# Designing a minibinder against sortase

The target was a sortase from Bacillota.

Target sequence: MEDNLKRKGNFDFDSVESISNELVLKAQFKNNDLPIIGGIAIHNVKLSLPIYNGLDNTSLLSGAGTMKPDQQMGKRNYALASHSAKDKTILFSPLEFISLKEKIYVTDLKNIYIYQVSFKEKVDPLRVEVIDDIPNKNMITLVTCGDLAAVTRLIVQGTLIDTVEFKNANQYIHSLFS

Starting binder sequence: NMIINKLEEIQLKIFVAMWMVRQLLLAGNEEYREELEELKEALKEANFKVQALIQKLEEEEAQ

Backbone model:
């Protein structure tokens, strides 16, 4: 513990800050046992979830999982999936109520990536191209699984409009992840 | 429903596997095109079987 705090004054500043921010996110999401790689927040639909690496069952029951190997927040098509449930307040269920132009905030605890919703459609569940990387475009794709209709799948996409350092973000942005 | 949640996880993994096959086709790999297309069709069939089972379980819950 103390060694990590001493690094704050040394050349390993980013390491100490990352550990501290991870602890804050774990506290906010109630001590889950999975390593959190970040968080996603959408204020207007009251969505705030941890992001985990991969589509493991335990990840999808408590947050959002990354869909493609070697994805990087803020670059190319950052694709996340989670469940849609009968309770419209949990996991990705609130995406049903999102509107175009609303902001999606994503953080890796170093930066906050701000996307603006540009697409919301129910599409054929086999339309896998929705998670393709698109040349020269930095975007996010949110894929619901478990849509009760089962005939279509809700896809929400947004375009990256800003990136700010996590430590320099204002109090409003920090509160979105609480 | 625990079974439906696991089937939805499986369906997501099939989606990603289909996407991966798509990436191999887009990268060319013309000498294996026929086999890759057959693999894509097999994944589609697996998806439909998972979807059918989810629908059956959802109908049973509604009764």
């Amino acid at each position: 513990m103390e060694d990590n705090l001493k690094r704050k004054g040394n050349f390993d500043f980013d390491s100490v800050e990352s550990i501290s921010n991870e602890l804050v996110l774990k506290a906010q999401f109630k001590n889950n046992d999975l390593p959190i790689i970040g968080g996603i927040a959408i204020h207007n639909v009251k969505l705030s979830l941890p992001i985990y690496n991969g589509l493991d069952n335990t990840s999808l029951l408590s947050g959002a999982g990354t869909m493609k190997p070697d994805q990087q927040m803020g670059k190319r098509n950052y694709a996340l999936a989670s469940h849609s449930a009968k309770d419209k307040t949990i996991l990705f269920s609130p995406l049903e109520f999102i509107s175009l132009k609303e902001k999606i905030y994503v953080t890796d605890l170093k930066n906050i990536y701000i996307y603006q919703v540009s697409f919301k459609e129910k599409v054929d569940p086999l339309r896998v191209e929705v998670i393709d990387d698109i040349p020269n475009k930095n975007m996010i794709t949110l894929v619901t699984c478990g849509d009760l209709a089962a005939v279509t799948r809700l896809i929400v996409q947004g375009t990256l409009i800003d990136t700010v350092e996590f430590k320099n973000a204002n109090q409003y942005i920090h509160s979105l992840f609480s | 429903n625990m079974i439906i949640n696991k089937l939805e996880e499986i369906q997501l993994k099939i989606f990603v596997a289909m996407w991966m096959v798509r990436q191999l086709l887009l990268a060319g790999n013309e000498e294996y095109r026929e086999e890759l297309e057959e693999l894509k069709e097999a994944l589609k069939e697996a998806n439909f079987k998972v979807q059918a089972l989810i629908q059956k379980l959802e109908e049973e819950e509604a009764q």

Every complex described here was modeled, and every outcome was predicted from those models rather than measured.

## 1. Mutant L12M/N47Y

In the starting binder, Leu12 on helix 1 lay against the target's Leu60, Ala81 and Cys145, and Asn47 on helix 2 touched target Leu126. With L12M/N47Y, predicted affinity held steady, and the starting design remained the parent sequence. Met12 traded target Leu60 for Leu55, Met67 and Val143, while Tyr47 added a hydrogen bond to target Arg153. Extra contacts alone evidently did not guarantee a gain.

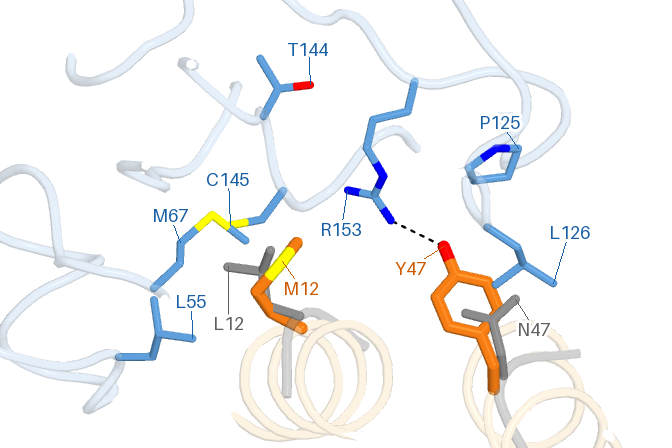
L12M and N47Y, with old side chains in gray, new ones in orange, and target residues including Leu55, Met67, Leu126 and Arg153 in blue. The close-ups each come from a single predicted structure, whose polar contacts are dashed; a bond that most other predictions lack is treated as absent in the text.

## 2. Mutant F15Y/K44E/F48Y/E61K

Binder Phe15 sat among target Met67, Arg127, Val128 and Ile131. Binder Lys44 and Phe48 touched target Leu126, and Glu61 had no stable partner. Predicted affinity fell. The binder shifted, bringing Tyr15 against target Leu109, Phe166 and Phe177 and taking positions 44 and 48 off Leu126. The original, largely nonpolar site may have had no place for a hydroxyl, although F15Y was not tested alone.

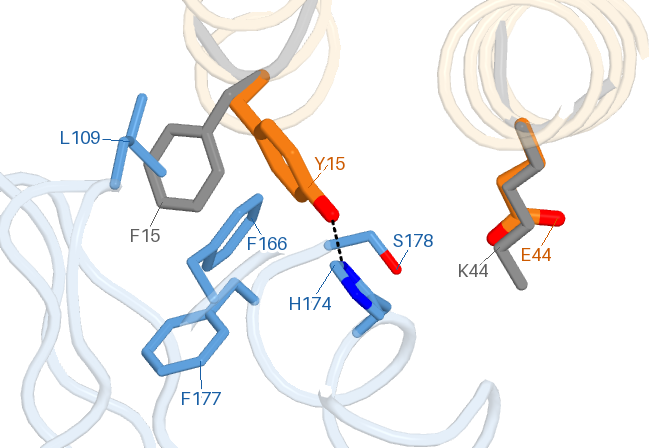
F15Y and K44E near target Leu109, Phe166, Phe177 and Ser178, with the old binder overlaid on the new pose.

## 3. Mutant W19E/K44Q/N47L/E61W

The binder's Trp19 rested on target Lys68, Val128 and Ile131 and hydrogen-bonded to Asp132. Its Lys44 and Asn47 met target Leu126, while Glu61 was free. The mutations lowered predicted affinity. Glu19 lost Lys68 and put a negative charge beside Asp132, and Leu47 moved to target Pro125. Replacing a hydrogen-bond donor with a repelling carboxylate probably outweighed a new bond from binder Gln11 to target Arg153.

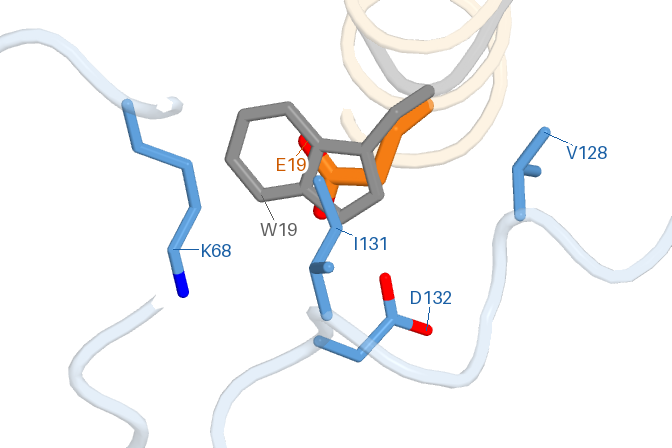
W19E beside target Lys68, Val128, Ile131 and Asp132.

## 4. Mutant N5S/F15H

This pair altered binder Asn5, which touched target Leu61, and Phe15, which lay by target Met67 and Val128. Predicted affinity fell sharply, and the binder could not be placed reliably. Histidine, smaller and more polar than phenylalanine, plausibly suited the nonpolar site poorly, but N5S may also have contributed.

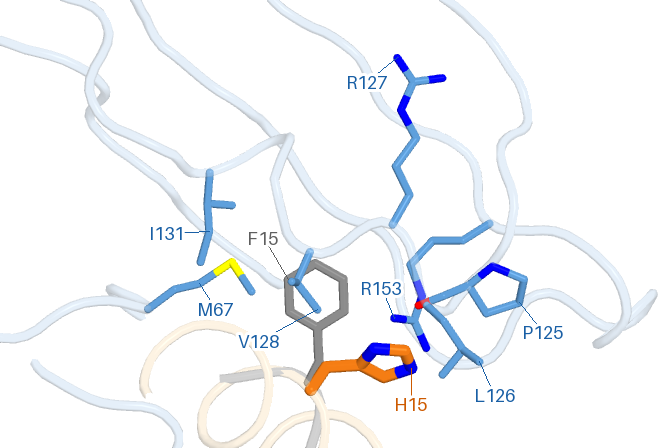
F15H among target Met67, Arg127, Val128 and Ile131, with the mutant overlaid on the earlier pose.

## 5. Mutant L12D/F15W/V16L/Q51F

In the parent sequence, Leu12 contacted target Leu60, Ala81 and Cys145, Phe15 and Val16 shared target Met67, and Gln51 touched target Ala150. A steep fall in predicted affinity followed, with no trustworthy model of the complex. Burying aspartate among nonpolar groups was one likely cost, and the larger side chains may have added crowding.

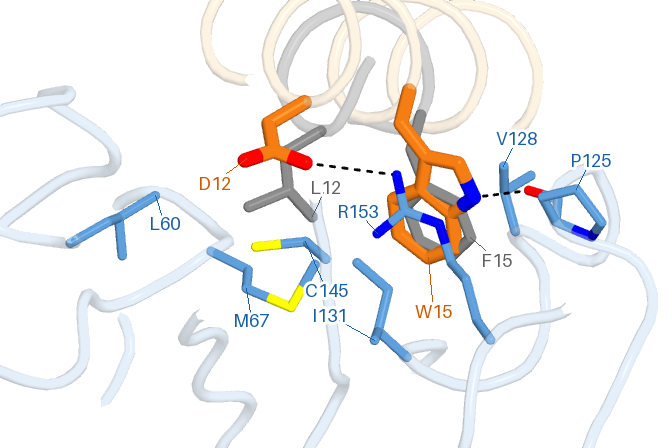
F15W and L12D with target Leu60, Met67, Val128 and Cys145.

## 6. Mutant K6F/L12F/N47F/A62E

Binder Lys6 grazed target Asn57, Leu12 occupied the pocket at target Ala81, Asn47 met target Leu126, and Ala62 made no lasting contact. Predicted affinity went down. Phe6 leaned on Asn57, Phe12 reached target Ser82 and Arg153, and Phe47 added target Pro125, but binder Glu8 lost target Gly146. The rings may together have disturbed the fit, though the contacts singled out no cause.

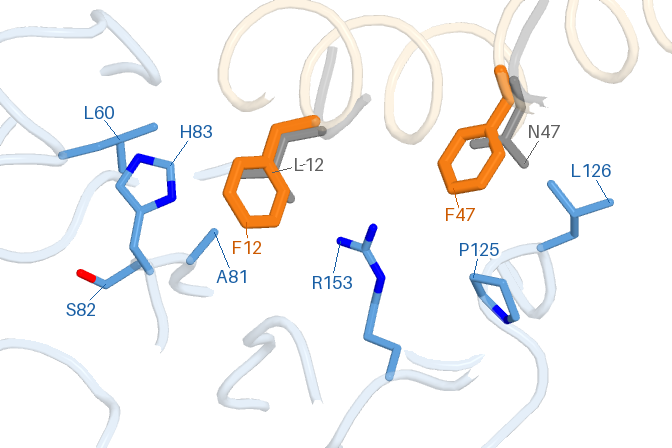
L12F and N47F with target Leu60, Ala81, Pro125, Leu126 and Arg153.

## 7. Mutant E9H/K13W/M18F/R22N

Binder Glu9 lay against target Asp56, Asn57 and Leu60, Lys13 against target Leu55, and Met18 against target Leu126. Binder Arg22 touched target Glu129 and formed a salt bridge with Asp132. Predicted affinity dropped. His9 bonded to the Leu55 backbone and Phe18 added target Val128, but Trp13 only brushed Leu55 and Asn22 lost the salt bridge. Binder Glu8 also lost its hydrogen bond to target His83. These polar losses probably outweighed the gains.

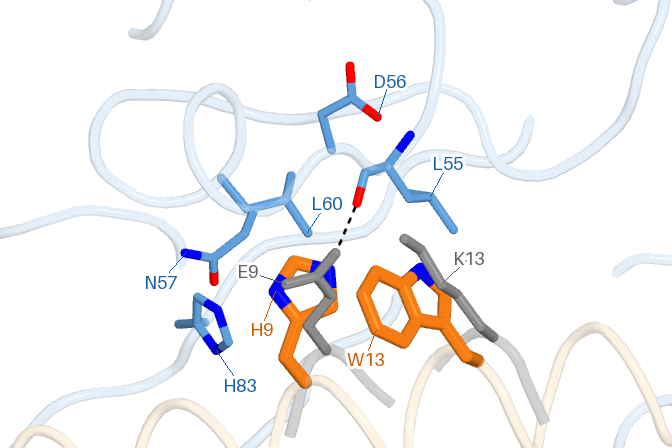
E9H and K13W beside target Leu55, Asp56, Asn57 and Leu60.

## 8. Mutant I3L/N5D/K6F/L12F

Binder Ile3 had no regular partner, Asn5 touched target Leu61, Lys6 skimmed target Asn57, and Leu12 sat by target Leu60, Ala81 and Cys145. Predicted affinity was essentially unchanged, so the parent sequence stayed. Phe12 kept leucine's neighbors and added target Ser82, Val143 and Thr144. The pocket apparently tolerated a ring, which suggested that the fall in mutant 6 involved N47F or A62E.

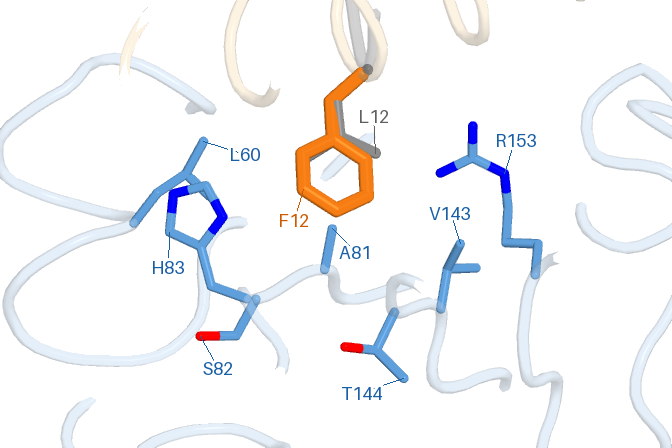
L12F among target Leu60, Ala81, Ser82, Val143 and Thr144.

## 9. Mutant K6L/E8P/L12M/F15L

Binder Glu8 hydrogen-bonded to target His83 and touched Gly146. Binder Lys6 bordered target Asn57, while Leu12 and Phe15 filled the sites at target Ala81 and Val128. Predicted affinity plunged, and no dependable pose emerged. Proline lacks the backbone hydrogen needed within a helix, so it may have distorted helix 1. Losing the Phe15 ring was another possible cause.

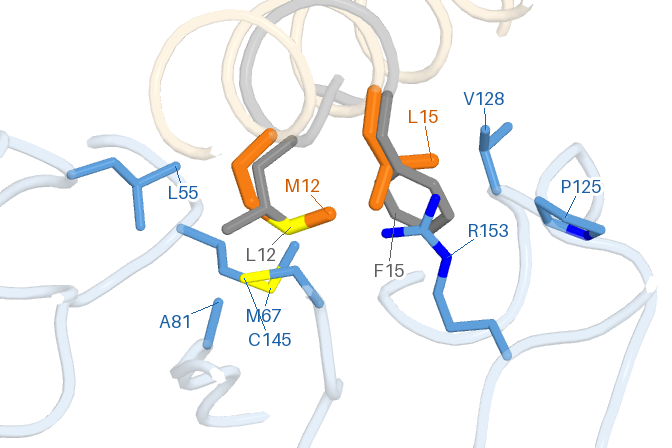
L12M and F15L with target Leu55, Met67, Ala81, Val128 and Cys145.

## 10. Mutant K6R/L12M/N47Y/Q55E

Binder Lys6 lightly touched target Asn57, and binder Gln55 grazed target Ala150 and Val151. Leu12 sat in the target's Ala81 pocket and Asn47 on its Leu126. Predicted affinity rose, and this mutant became the parent sequence.

Met12 again reached target Leu55, Met67 and Val143, and Tyr47 bonded to target Arg153. Since that pair had been neutral in mutant 1, the gain appeared to need K6R, Q55E or both. Arg6 and Glu55 made only glancing contacts, which did not explain it.

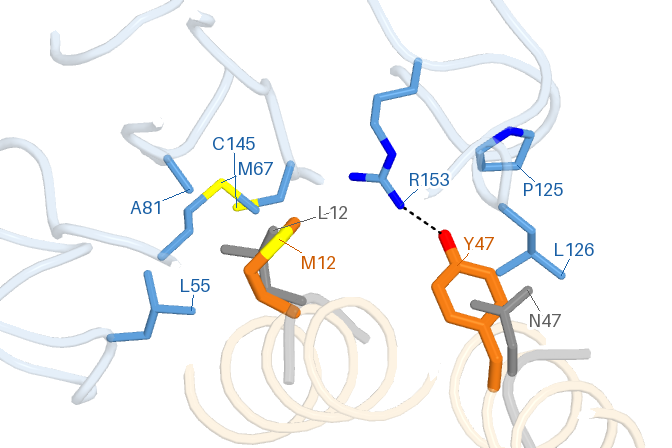
L12M and N47Y with target Leu55, Met67, Ala81, Leu126 and Arg153.

## 11. Mutant V16R/Y47F/E55K/E58Y

In the new parent sequence, Val16 touched target Met67, Tyr47 engaged target Leu126 and Arg153, Glu55 brushed target Ala150, and Glu58 had no stable contact. Predicted affinity fell a long way. Arg16 left Met67 for target Leu55, Phe47 lacked the hydroxyl that had bonded to Arg153, and Tyr58 met target Leu148. A charge on a nonpolar patch and a lost hydrogen bond were both plausible costs.

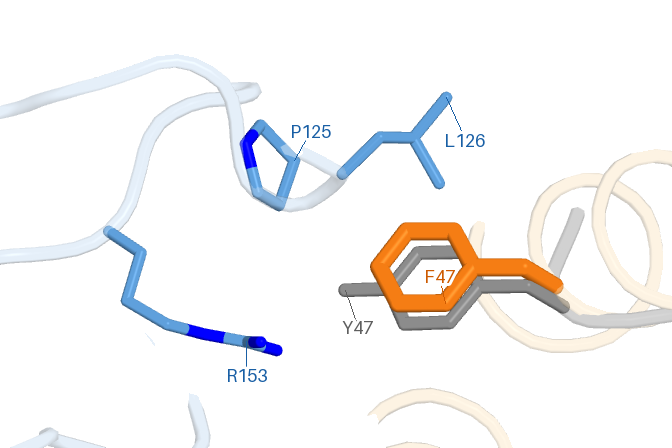
Y47F beside target Pro125, Leu126 and Arg153.

## 12. Mutant F15L/V16M/K44L/Y47L

Binder Phe15 and Val16 covered target Met67, while Lys44 and Tyr47 flanked target Leu126. These mutations sharply reduced predicted affinity. The binder adopted a different pose, with Leu15 on target Leu109 and Phe177, Met16 on target Gln28, Ile36 and Pro50, and Leu47 on target Phe166. All the replacements were hydrophobic, so the original site probably required shape as well as nonpolar character.

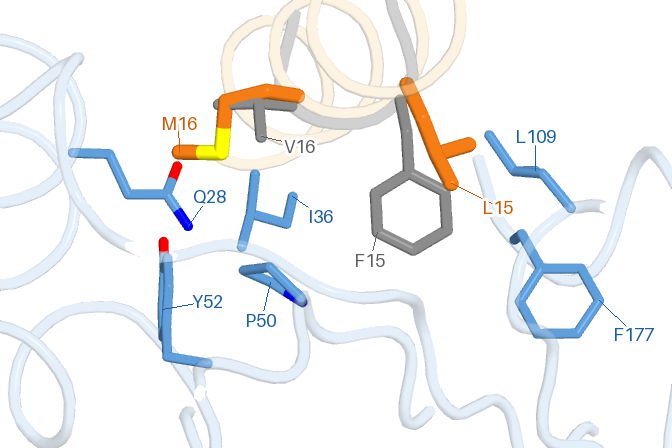
F15L and V16M near target Gln28, Ile36, Pro50, Leu109 and Phe177, with the old binder overlaid on the new pose.

## 13. Mutant N5I/W19Q

Binder Asn5 contacted target Leu61, and Trp19 spanned target Lys68, Val128, Ile131 and Asp132. The fall in predicted affinity was large. Ile5 added target His83, while Gln19 kept the hydrogen bond to Asp132 but lost Lys68. Together with mutant 3, this suggested that tryptophan's broad ring mattered beyond its hydrogen bond, although neither mutant isolated it.

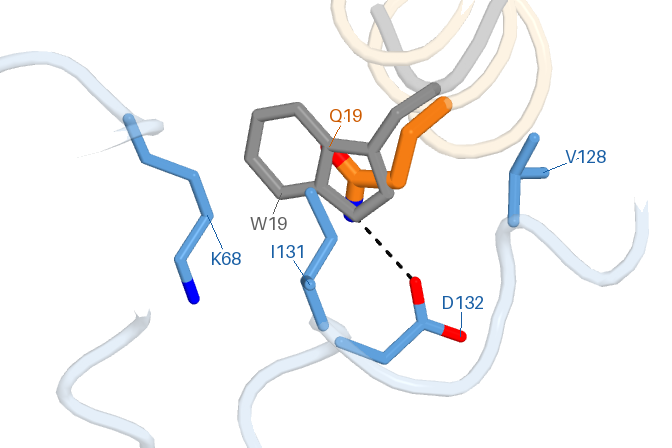
W19Q beside target Lys68, Val128, Ile131 and Asp132.

## 14. Mutant R22E/E58L

Binder Arg22 lay along target Glu129 and paired with Asp132, whereas binder Glu58 had no consistent partner. Predicted affinity dropped steeply. Glu22 lost both contacts and merely grazed target Val128, and Leu58 reached target Leu148. Reversing a positive charge that faced an acidic patch was the likeliest cause.

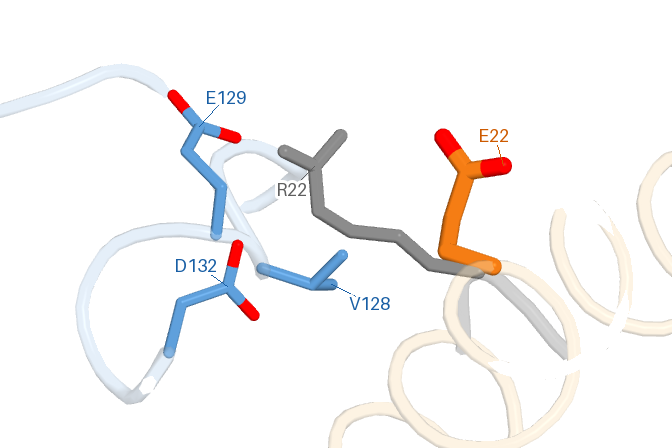
R22E near target Val128, Glu129 and Asp132.

## 15. Mutant R6Q/E9S

Binder Arg6 just reached target Asn57. Binder Glu9 lay against target Asp56 and Asn57, bonding to the latter's backbone. Predicted affinity rose, making this the parent sequence. Gln6 settled against Asn57, Ser9 bonded to the backbones of target Leu55 and Asn57, and binder Lys13 gained a salt bridge with Asp56. A small, neutral hydroxyl probably suited this loop because it could reach the backbone without putting another acid beside Asp56.

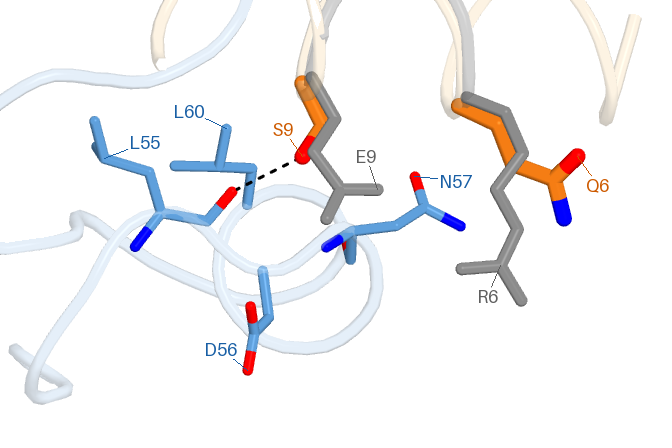
E9S and R6Q with target Leu55, Asp56, Asn57 and Leu60.

## 16. Mutant Q6R/F48Y

Binder Gln6 rested on target Asn57, and Phe48 on target Leu126. Predicted affinity hardly moved, and the parent sequence was kept. Both replacements retained those partners, although binder Met12 lost target Leu55, Met67 and Ala81, and binder Phe15 gained Leu126. The apparent tolerance for restoring Arg6 pointed to E9S as the main source of the preceding gain.

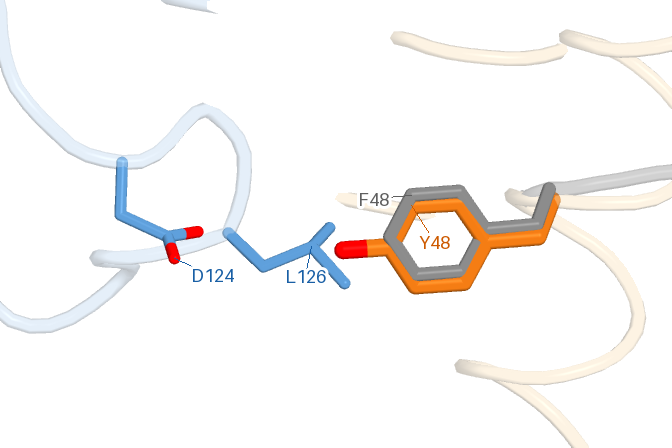
F48Y beside target Asp124 and Leu126.

## 17. Mutant M12S/K13H/R22Q/E55A

Binder Met12 filled the target's Ala81 pocket, Lys13 and Arg22 formed salt bridges with target Asp56 and Asp132, and Glu55 skimmed target Ala150. Predicted affinity fell heavily, and the binder's placement became uncertain. Shrinking the pocket residue while removing both positive charges probably stripped away several supports at once.

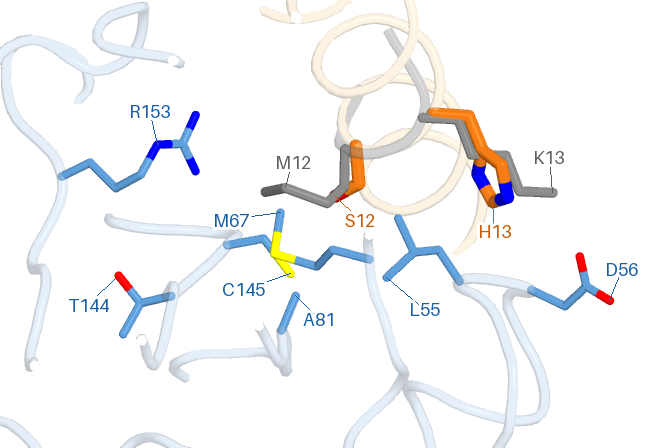
M12S and K13H near target Leu55, Asp56, Met67 and Ala81, with the mutant overlaid on the earlier pose.

## 18. Mutant S9E/A42S

Binder Ser9 bonded to the target backbone at Leu55 and Asn57, while binder Ala42 had no lasting contact. Predicted affinity declined. Glu9 brought its negative charge close to target Asp56, which lost its salt bridge with binder Lys13. Binder Gln6 and Met20 also parted from target Asn57 and Pro69, respectively. Because Ser42 stayed out of the interface, position 9 was probably responsible.

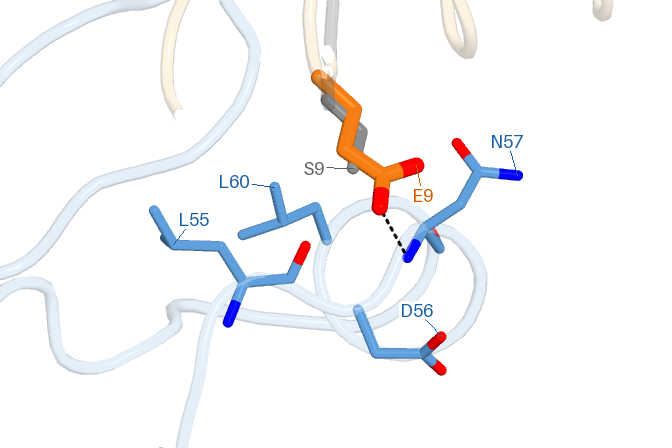
S9E beside target Leu55, Asp56, Asn57 and Leu60.

## What this target wants from a binder

The best design was mutant 15, which carried K6Q/E9S/L12M/N47Y/Q55E relative to the start and had far higher predicted affinity.

Final binder sequence: NMIINQLESIQMKIFVAMWMVRQLLLAGNEEYREELEELKEALKEAYFKVQALIEKLEEEEAQ

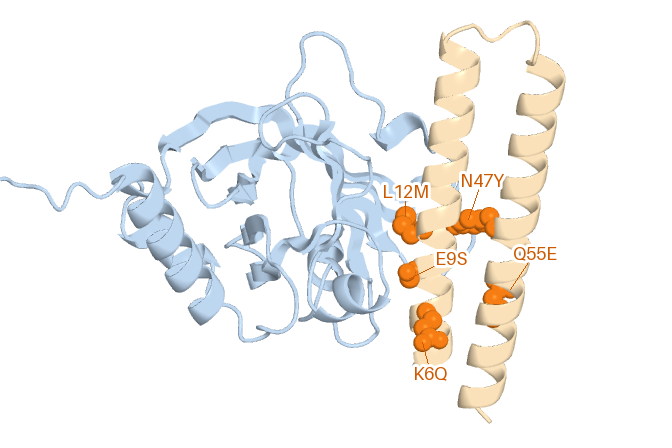
The final complex, with the target in pale blue, the binder in pale orange and side chains that differ from the start as orange spheres.

The predictions favored a hydrophobic face on binder helix 1. Position 12 accepted leucine, methionine or phenylalanine in the pocket at target Ala81 and Cys145. Phe15, Val16 and Trp19 covered the surface formed by target Met67, Val128 and Ile131. Every mutant that altered one of these three lost predicted affinity, though always alongside other mutations.

Around that face, the models favored matched polar groups: a small, neutral serine at position 9 for the target's loop backbone, Glu8 for target His83, and positive Lys13 and Arg22 for target Asp56 and Asp132. On helix 2, Lys44, Tyr47 and Phe48 gathered around target Leu126, with the tyrosine hydroxyl reaching target Arg153. Binder position 6 appeared permissive.

The predictions argued against acids at binder positions 9, 19 and 22, small or charged replacements in the hydrophobic face, and proline within helix 1. They favored keeping the aromatic anchors intact and matching the charges around them.